Q: What surface does this minibinder cover? The target is a DUF1857 domain-containing protein from Gammaproteobacteria, and the binder has 72 residues.

Target: MASPFRHEHLVRINDPTIERSMWLTRRQLWNGLRHTVLSPQAMDESIDEASVIENADGTLQREIRRGPTTATDEVRLVTGHSLTICADSRGQFCGSTLTIRIEEPAPEMLFVRFTYEVVGIDDECTEEEDNARRSAYQAYDIERVREARLHARSRGH

Starting design: GILELADKIKALLEANGEPKAQFLASALVFFKFSPHHVGPVMMILREIKEIAREKGDKELLSLAEEFERLIR

This is the structural model for those sequences.
Amino acid sequence: MASPFRHEHLVRINDPTIERSMWLTRRQLWNGLRHTVLSPQAMDESIDEASVIENADGTLQREIRRGPTTATDEVRLVTGHSLTICADSRGQFCGSTLTIRIEEPAPEMLFVRFTYEVVGIDDECTEEEDNARRSAYQAYDIERVREARLHARSRGH
Amino acid sequence: GILELADKIKALLEANGEPKAQFLASALVFFKFSPHHVGPVMMILREIKEIAREKGDKELLSLAEEFERLIR
């Protein structure tokens, strides 16, 4: 039985070494992260169309089109705290979950924890190969935070 | 396929003297995880395209673009 792949990455948002005017409130961070999930074109120029429909149980369904291909996933929001994005397996892709959680261990000391879980992977790779894929996830997390900051600035600071 | 294309990309990165050739190719090979991973792969392909442009390697650029079309 293949073990699940799990990767976790903690990103600091308000760094004491940056100017306070660049710091985000929890609300600004939440709105920015939410924007990157509900308008995923902000993260990925390859997306031609994206739409969101609320399911009966309060979760959201995203439909994302890239050229001839349409993928769907489900998003659960805990406002101001977390977004969880679940995708079922599709063709050759395994099912997966991405959780984006805001953490604030001290007032204004905001972090975002990104957690990826992929099940059903038959994962035989070298340490170097594993580091490469984890680095790719981490780079994308940093890009999401960058987009979230840009969103906060565009909405009037 | 995708594996064959990643191997060709790796070979060209190595021929261009790119020290991260194995790293970049490995990231592409393990793309099969989920639709959530398309974004990270696009970032890797962007880096490969920049290397191709800097080196003037039109074949590498073309292979990176072909890979991109396969994962869309």
């Amino acid at each position: 039985m293949a073990s699940p792949f799990r990767h976790e990455h903690l990103v600091r948002i308000n760094d004491p070494t940056i100017e306070r005017s660049m710091w985000l409130t929890r609300r600004q961070l939440w709105n920015g992260l939410r924007h990157t999930v509900l308008s995923p074109q902000a993260m990925d120029e390859s997306i031609d169309e994206a739409s969101v429909i609320e399911n009966a149980d309060g979760t959201l369904q995203r439909e994302i089109r890239r050229g001839p291909t349409t993928a769907t996933d489900e998003v659960r929001l805990v406002t101001g705290h977390s977004l969880t994005i679940c995708a079922d397996s599709r063709g050759q892709f395994c099912g997966s979950t991405l959780t984006i959680r805001i953490e604030e261990p001290a007032p204004e000391m905001l972090f975002v924890r990104f957690t990826y879980e992929v099940v059903g992977i038959d994962d035989e790779c070298t340490e170097e190969e594993d580091n490469a894929r984890r680095s790719a996830y981490q780079a994308y997390d940093i890009e999401r935070v960058r987009e979230a900051r840009l969103h906060a600035r565009s909405r009037g600071h | 396929g995708i594996l064959e294309l990643a191997d060709k990309i790796k070979a060209l990165l190595e021929a261009n003297g790119e020290p991260k050739a194995q790293f970049l190719a490995s990231a592409l090979v393990f793309f099969k995880f989920s639709p959530h991973h398309v974004g990270p792969v696009m970032m890797i392909l962007r880096e490969i395209k920049e290397i191709a442009r800097e080196k003037g390697d039109k074949e590498l650029l073309s292979l990176a673009e072909e890979f991109e079309r396969l994962i869309r």

A: It covers a helix and the neighbouring strands and loops. The binder's second helix lays F23 and F30 along the target helix, between E128 and S135. Its third helix sets H36 against the target's strand residues I85 and S96, and P40 and M43 against the target's Y140. All structures and binding outcomes here are computed from models of the interface, not measured.

Q: What happens with K to F at position 32 and H to L at position 37 of the binder?

A: This variant scores below the starting design. K32, in the second helix, only grazes the target's Q92 and F93, while H37, in the third, hydrogen-bonds to the target's Y137. Both become hydrophobic, but the variant cannot be placed reliably on the target, so the cause is unclear.

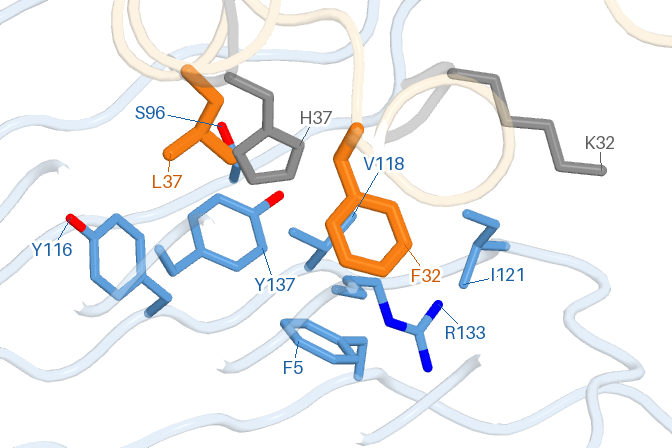
Positions 32 (K to F) and 37 (H to L) near target Y116, R133 and Y137, with old side chains gray, new ones orange and target residues blue. Only one of the repeated predictions is pictured each time, with dashes for its possible hydrogen bonds; the discussion ignores those that don't recur across predictions.

Q: And M to E at position 42?

A: It is predicted to bind more weakly. M42, in the third helix, rests against S46 in a target loop. The new pose is uncertain, but that loop also carries D44 and E45, which may repel a glutamate.

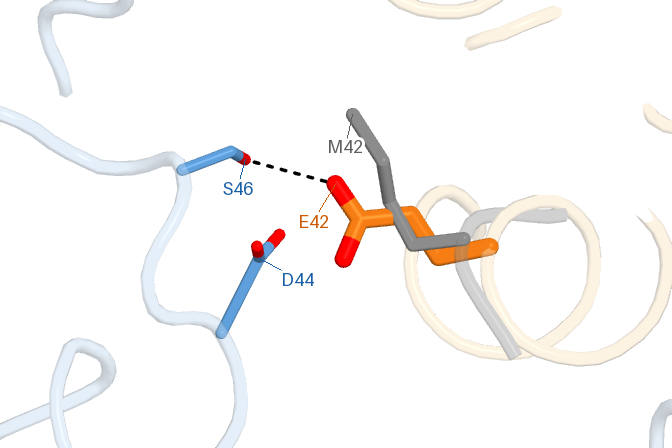
M to E at position 42, beside target D44 and S46.

Q: What about S to L at position 26 with V to L at position 38?

A: It scores about level with the start, which stays the best design so far. Position 26 trades contact with the target's E129 for a light touch on A132, while L38 lies against the target's R66 as valine did. Elsewhere, the binder's H37 gains the target's Y116 and its H36 loses contacts with I85 and S96, so gains and losses may cancel.

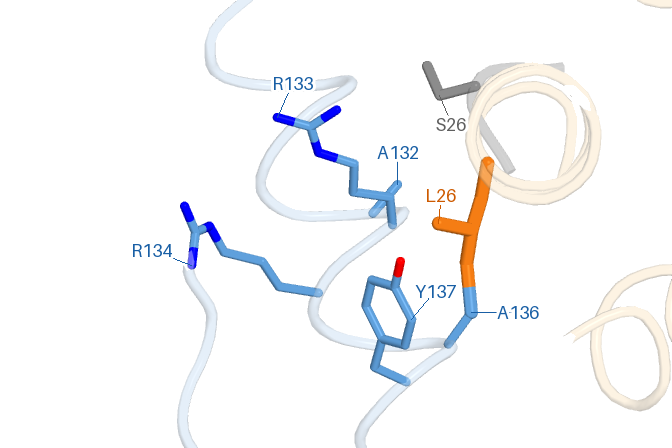
S to L at position 26 near target A132 and R133, with the old binder laid onto the new pose.

Q: How do I to Q at position 2 and Q to R at position 22 fare?

A: Predicted binding is essentially unchanged, and neither is kept. I2, in the first helix, hardly reaches the target's Q92, and Q22 leans on the target's E128. Arginine could pair with that glutamate, but the model is too uncertain to show it.

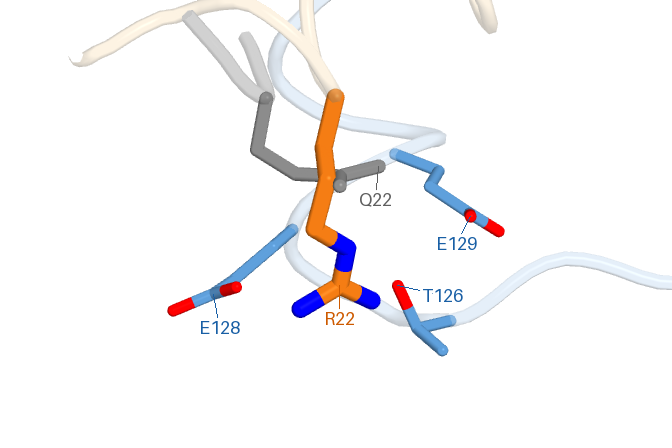
Q to R at position 22, near target E128 and E129.

Q: What of F to Q at position 33 and S to D at position 34?

A: The variant scores about the same, so the start stands. F33 contacts the target's I121 and R133 and shares a backbone hydrogen bond with C94. S34, in the following loop, hydrogen-bonds to the target's S96. Where their replacements sit is unresolved.

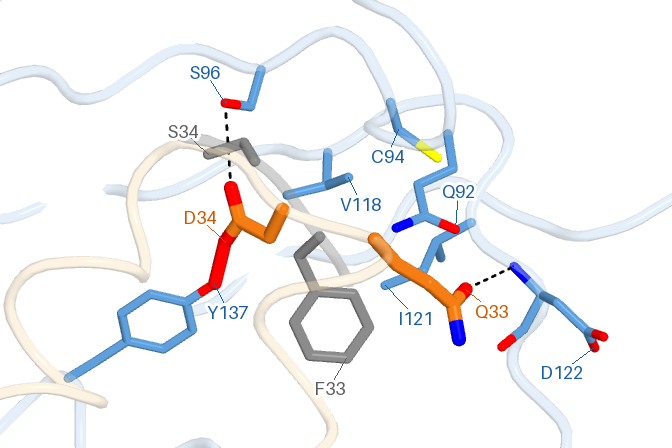
Positions 33 (F to Q) and 34 (S to D), near target C94, S96 and I121.

Q: And A to G at position 27 with K to I at position 32?

A: That pair scores below the start. A27 sets its methyl group against the target's A132. Glycine removes that group and tends to loosen helices, while isoleucine removes a charge at the interface's edge. Either could hurt, and there is no dependable pose to consult.

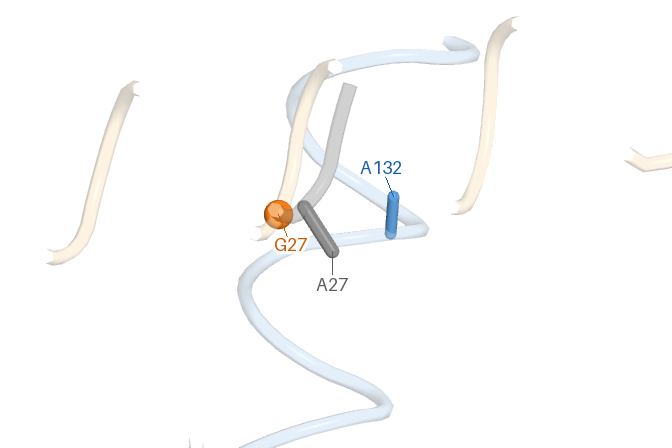
A to G at position 27, opposite target A132.

Q: What if F to Q at position 33 comes with H to N at position 36?

A: The prediction hardly moves, and neither is carried forward. H36 hydrogen-bonds to the target's S96 and the backbone of I85. Asparagine might offer similar bonds, though the variant's placement is too doubtful to tell.

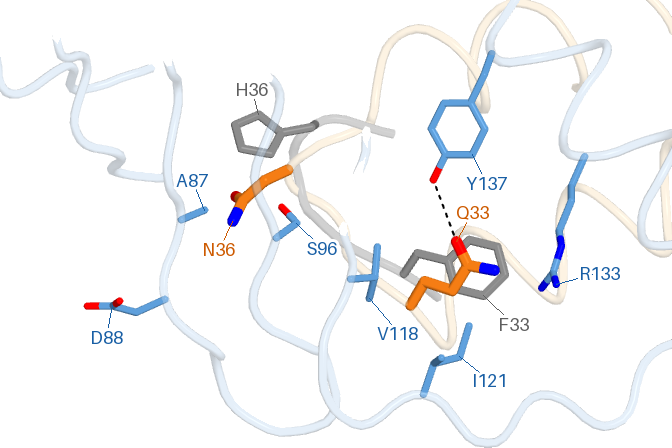
Positions 33 (F to Q) and 36 (H to N), near target A87, S96 and I121.

Q: What does H to L at position 37 do alone?

A: It is predicted to bind more tightly and becomes the best design so far. Leucine gives up the hydrogen bond to the target's Y137 but nestles against both Y137 and Y140, suggesting that these rings suit a nonpolar neighbour. The binder also shifts, and its G39 backbone hydrogen-bonds to the target's D44. By inference, phenylalanine at position 32 is the liability in the earlier pairing.

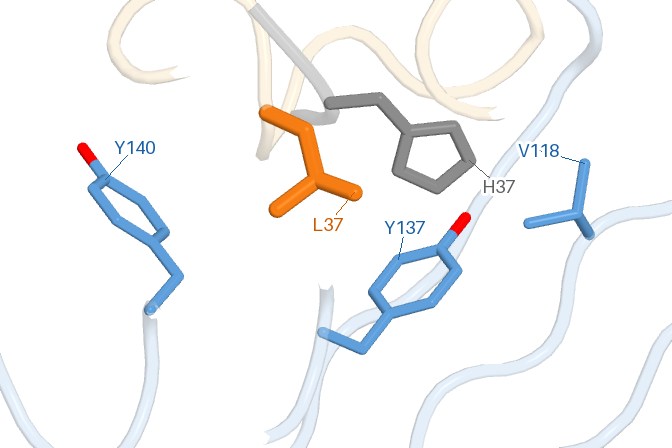
H to L at position 37, beside target Y137 and Y140.

Q: On that design, what comes of L to K at position 24 and R to K at position 46?

A: This variant scores far above it, and both substitutions are kept. K46, in the third helix, retains arginine's salt bridge to the target's E45 and also lies closely against that residue. K24 just brushes the target's A132, where leucine had no lasting contact. Next door, the binder's F23 gains contact with the target's E128, N131 and A132. Better seating of the second helix may contribute, but neither substitution can be credited alone.

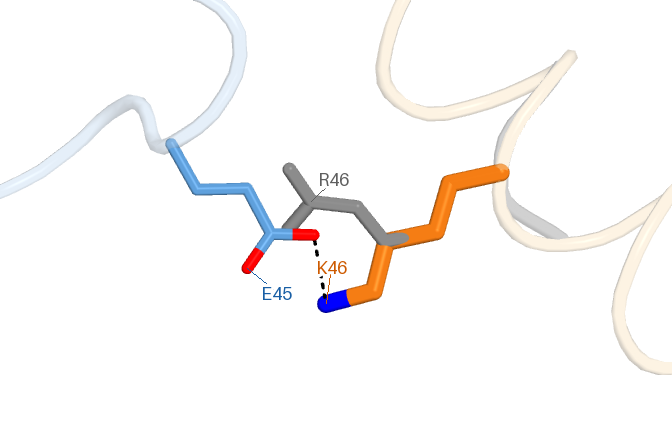
R to K at position 46 beside target E45, with the old binder laid onto the new pose.

Q: How about F to V at position 31 and M to K at position 43?

A: They score far below the best design so far. V31 meets the target's F93, which phenylalanine only skimmed. K43 forms a salt bridge with the target's E143 but loses methionine's snug fit against Y140 and E143, and the binder's F23 slips from the target's E128 and N131. The charge pair may not repay the lost packing.

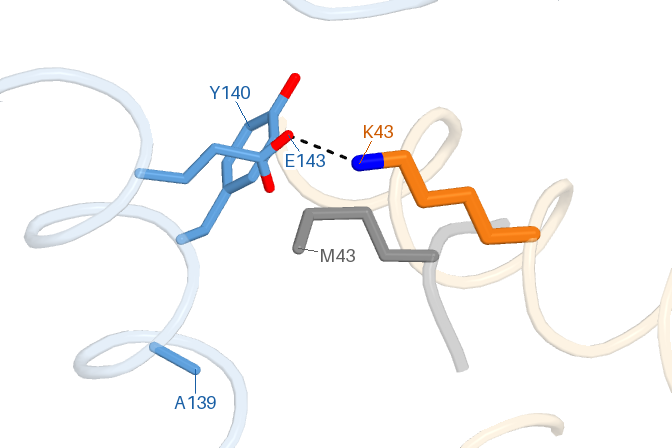
M to K at position 43, near target A139, Y140 and E143.

Q: And F to L at position 30 with H to T at position 36?

A: This variant is predicted to bind much more weakly. F30 spans the target's C125, E129 and R133; leucine keeps only R133 and adds A132. H36 fits among the target's I85, S96, T97, L98 and Y116, hydrogen-bonding to the backbones of I85 and L98. Threonine bonds to S96 and Y137 instead and loses that fit. Both replacements may be too small for their sites.

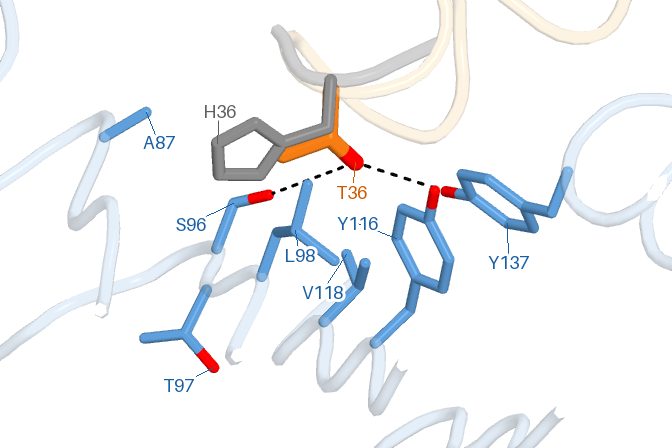
H to T at position 36, among target S96, L98, Y116 and Y137.

Q: What about F to D at position 23 and S to N at position 34?

A: It scores far below the best design so far. F23 covers the target's E128, N131, A132 and S135, and S34 bonds to the target's S96. No trustworthy pose emerges, but replacing a broad ring with a short acid near E128 is a plausible cost.

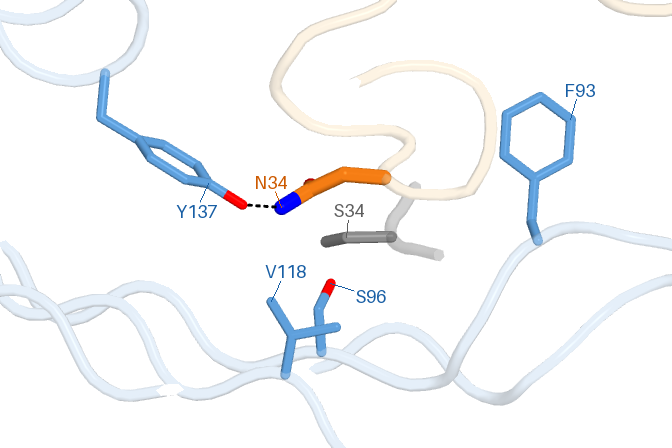
S to N at position 34, near target S96, V118 and Y137.

Q: How does K to L at position 32 do with F to Q at position 33?

A: Much weaker binding is predicted, with no clear pose. Before the change, K32 lightly touches the target's Q92 and F93, and F33 rests on the target's I121. Every variant with a hydrophobic residue at 32 has scored lower, while those with Q33 on the starting design scored level. That casts suspicion on leucine, although F33 may matter more in this design.

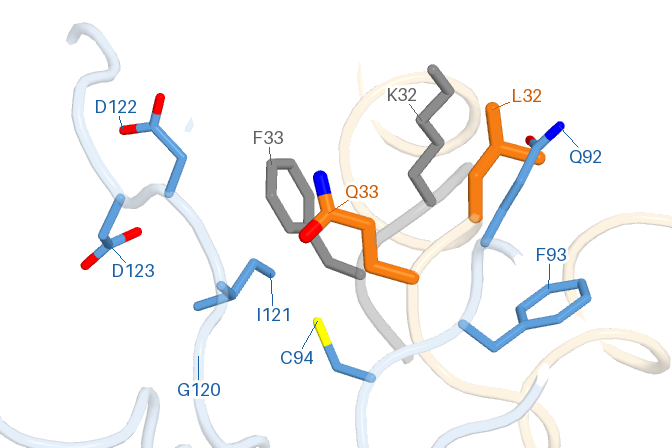
Positions 32 (K to L) and 33 (F to Q), near target Q92, F93 and I121.

Q: And F to V at position 31 with S to D at position 34?

A: This pair scores above the best design so far and is carried forward. D34 keeps serine's hydrogen bond to the target's S96, adds one to Y137 and touches V118. A carboxylate can accept bonds from both hydroxyl groups, which may explain the gain, though the substitution is not isolated. V31 has no persistent target contact, but F31 had little to lose. Since valine is tolerated here, lysine at 43 looks the likelier cause of that earlier drop.

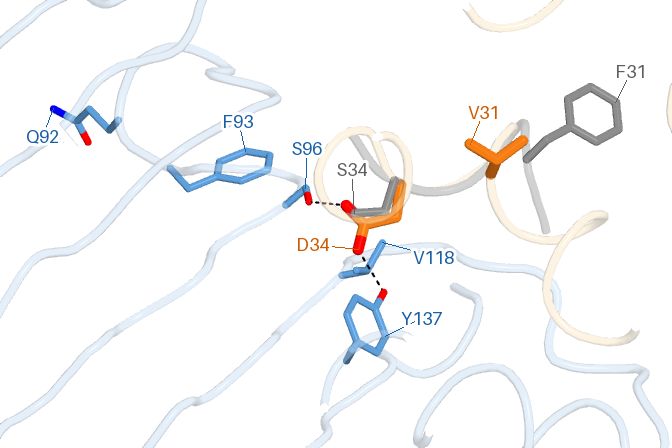
Positions 31 (F to V) and 34 (S to D), near target F93, S96 and Y137.

Q: What follows from F to V at position 30 and K to G at position 46?

A: The variant scores far below the new best design. V30 still meets the target's E129 and R133 but no longer reaches C125. G46 loses the salt bridge and packing with the target's E45, and may destabilize the third helix. Either loss could matter.

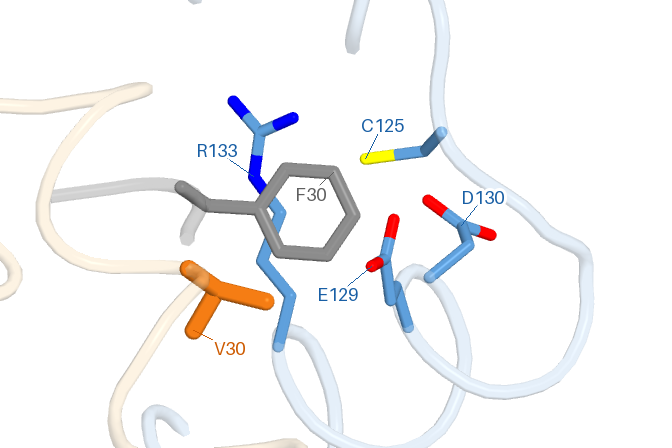
F to V at position 30, near target C125, E129 and R133.

Q: What about F to D at position 30 by itself?

A: It is predicted to bind much more weakly. The new contacts are uncertain, but aspartate cannot supply the broad nonpolar face that F30 lays across the target's C125, E129 and R133. The target's acidic E129 and D130 may also repel it.

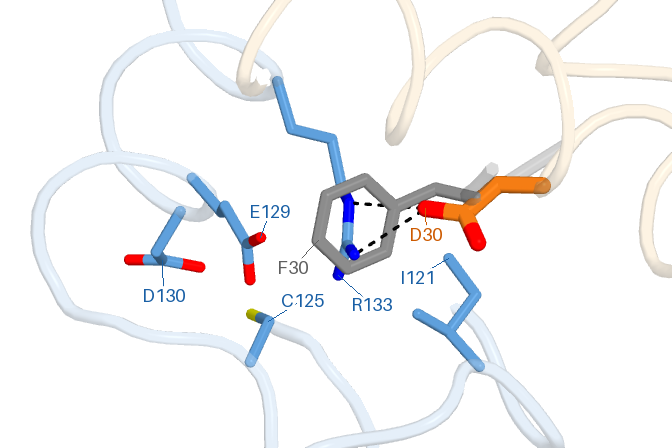
F to D at position 30, near target C125, E129, D130 and R133.

Q: And K to N at position 10 with P to V at position 40?

A: Together they score far below the best design so far. N10, in the first helix, loses only a glancing contact with the target's E129. P40 tucks against the target's A136 and Y140, whereas valine keeps just Y140. The binder shifts, and its F23 loses the target's E128 and S135. Proline's compact ring may help set the angle at which the binder sits.

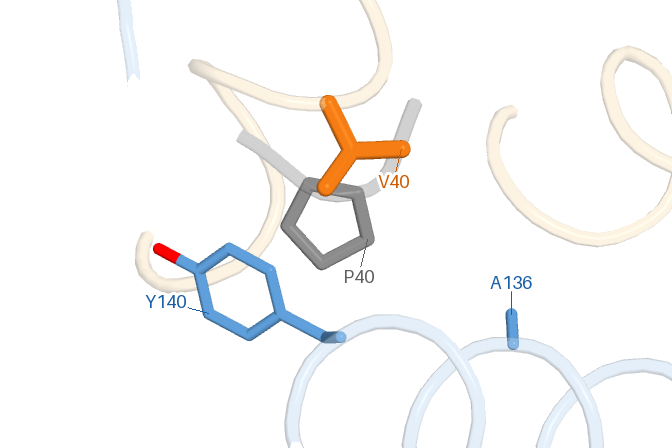
P to V at position 40, beside target A136 and Y140.

Q: How do L to K at position 37 and R to A at position 72 compare?

A: Predicted binding is far weaker. K37 touches the target's R133 and Y137 as leucine does, but brings a positive charge close to R133. At the binder's tail, A72 keeps the backbone hydrogen bond to the target's T69 and the contact with R66, losing only G67. Repulsion at 37 therefore seems the likelier cause.

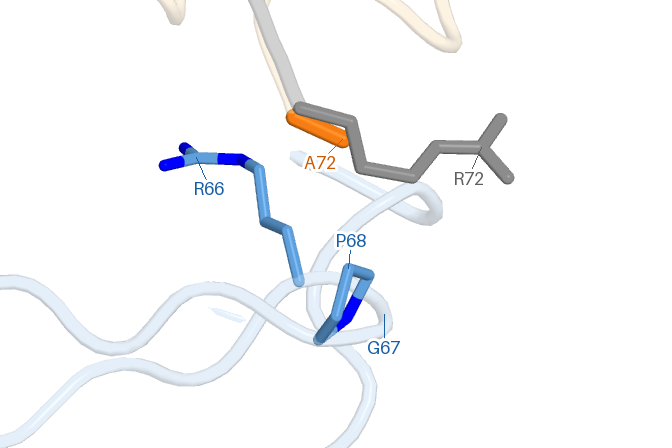
R to A at position 72, near target R66, G67 and P68.

Q: What happens with F to Q at position 23 and F to E at position 30?

A: This variant scores far below the best design so far. Q23 hydrogen-bonds to the target's S135 but gives up the ring's broad coverage of the helix. E30 forms a salt bridge with the target's R133, yet sits near the like-charged E129 and loses C125. The polar contacts apparently cannot replace the aromatic ones.

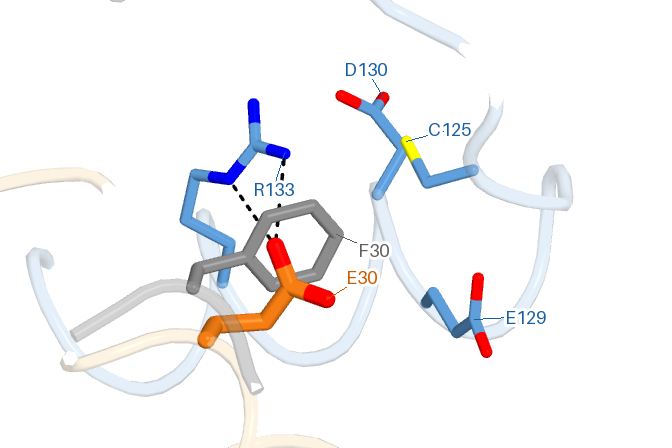
F to E at position 30, near target C125, E129 and R133.

Q: Which design comes out best overall?

A: The one with L to K at position 24, F to V at position 31, S to D at position 34, H to L at position 37 and R to K at position 46. It scores far above the start, and its interface is modelled with confidence.

Its sequence: GILELADKIKALLEANGEPKAQFKASALVFVKFDPHLVGPVMMILKEIKEIAREKGDKELLSLAEEFERLIR

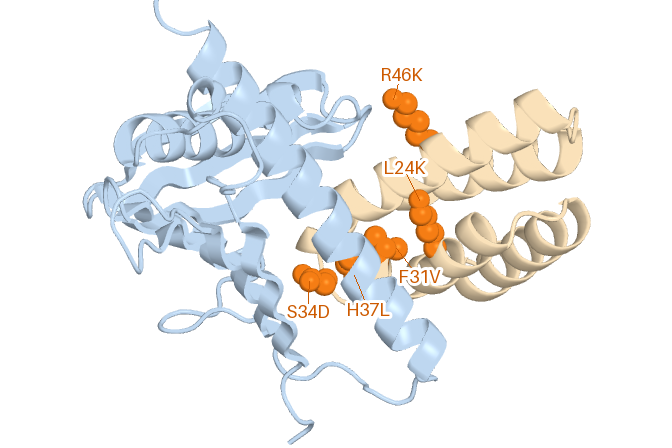
The whole final complex, with the target pale blue, the binder pale orange and side chains that differ from the start as orange spheres.

Q: So what does this target want from a binder?

A: Along the target helix, the predictions favor broad nonpolar contact: phenylalanine at binder positions 23 and 30, with leucine at 37, proline at 40 and methionine at 43 around the target's Y137 and Y140. They favor polar groups where a partner is well placed: aspartate at 34 between the target's S96 and Y137, histidine at 36 against the strands, and lysine at 46 beside the target's E45. The evidence is most direct for F30, L37 and M42, where single substitutions are compared; the rest is inferred from pairs.

The predictions disfavor shrinking the rings at 23 and 30, making position 32 hydrophobic, and putting glycine at helical positions 27 or 46. They also disfavor charges near like charges on the target, as with an acid at 23, 30 or 42, or lysine at 37. Variants that gain a salt bridge at the expense of packing score far lower, while the favored lysine at 46 provides both.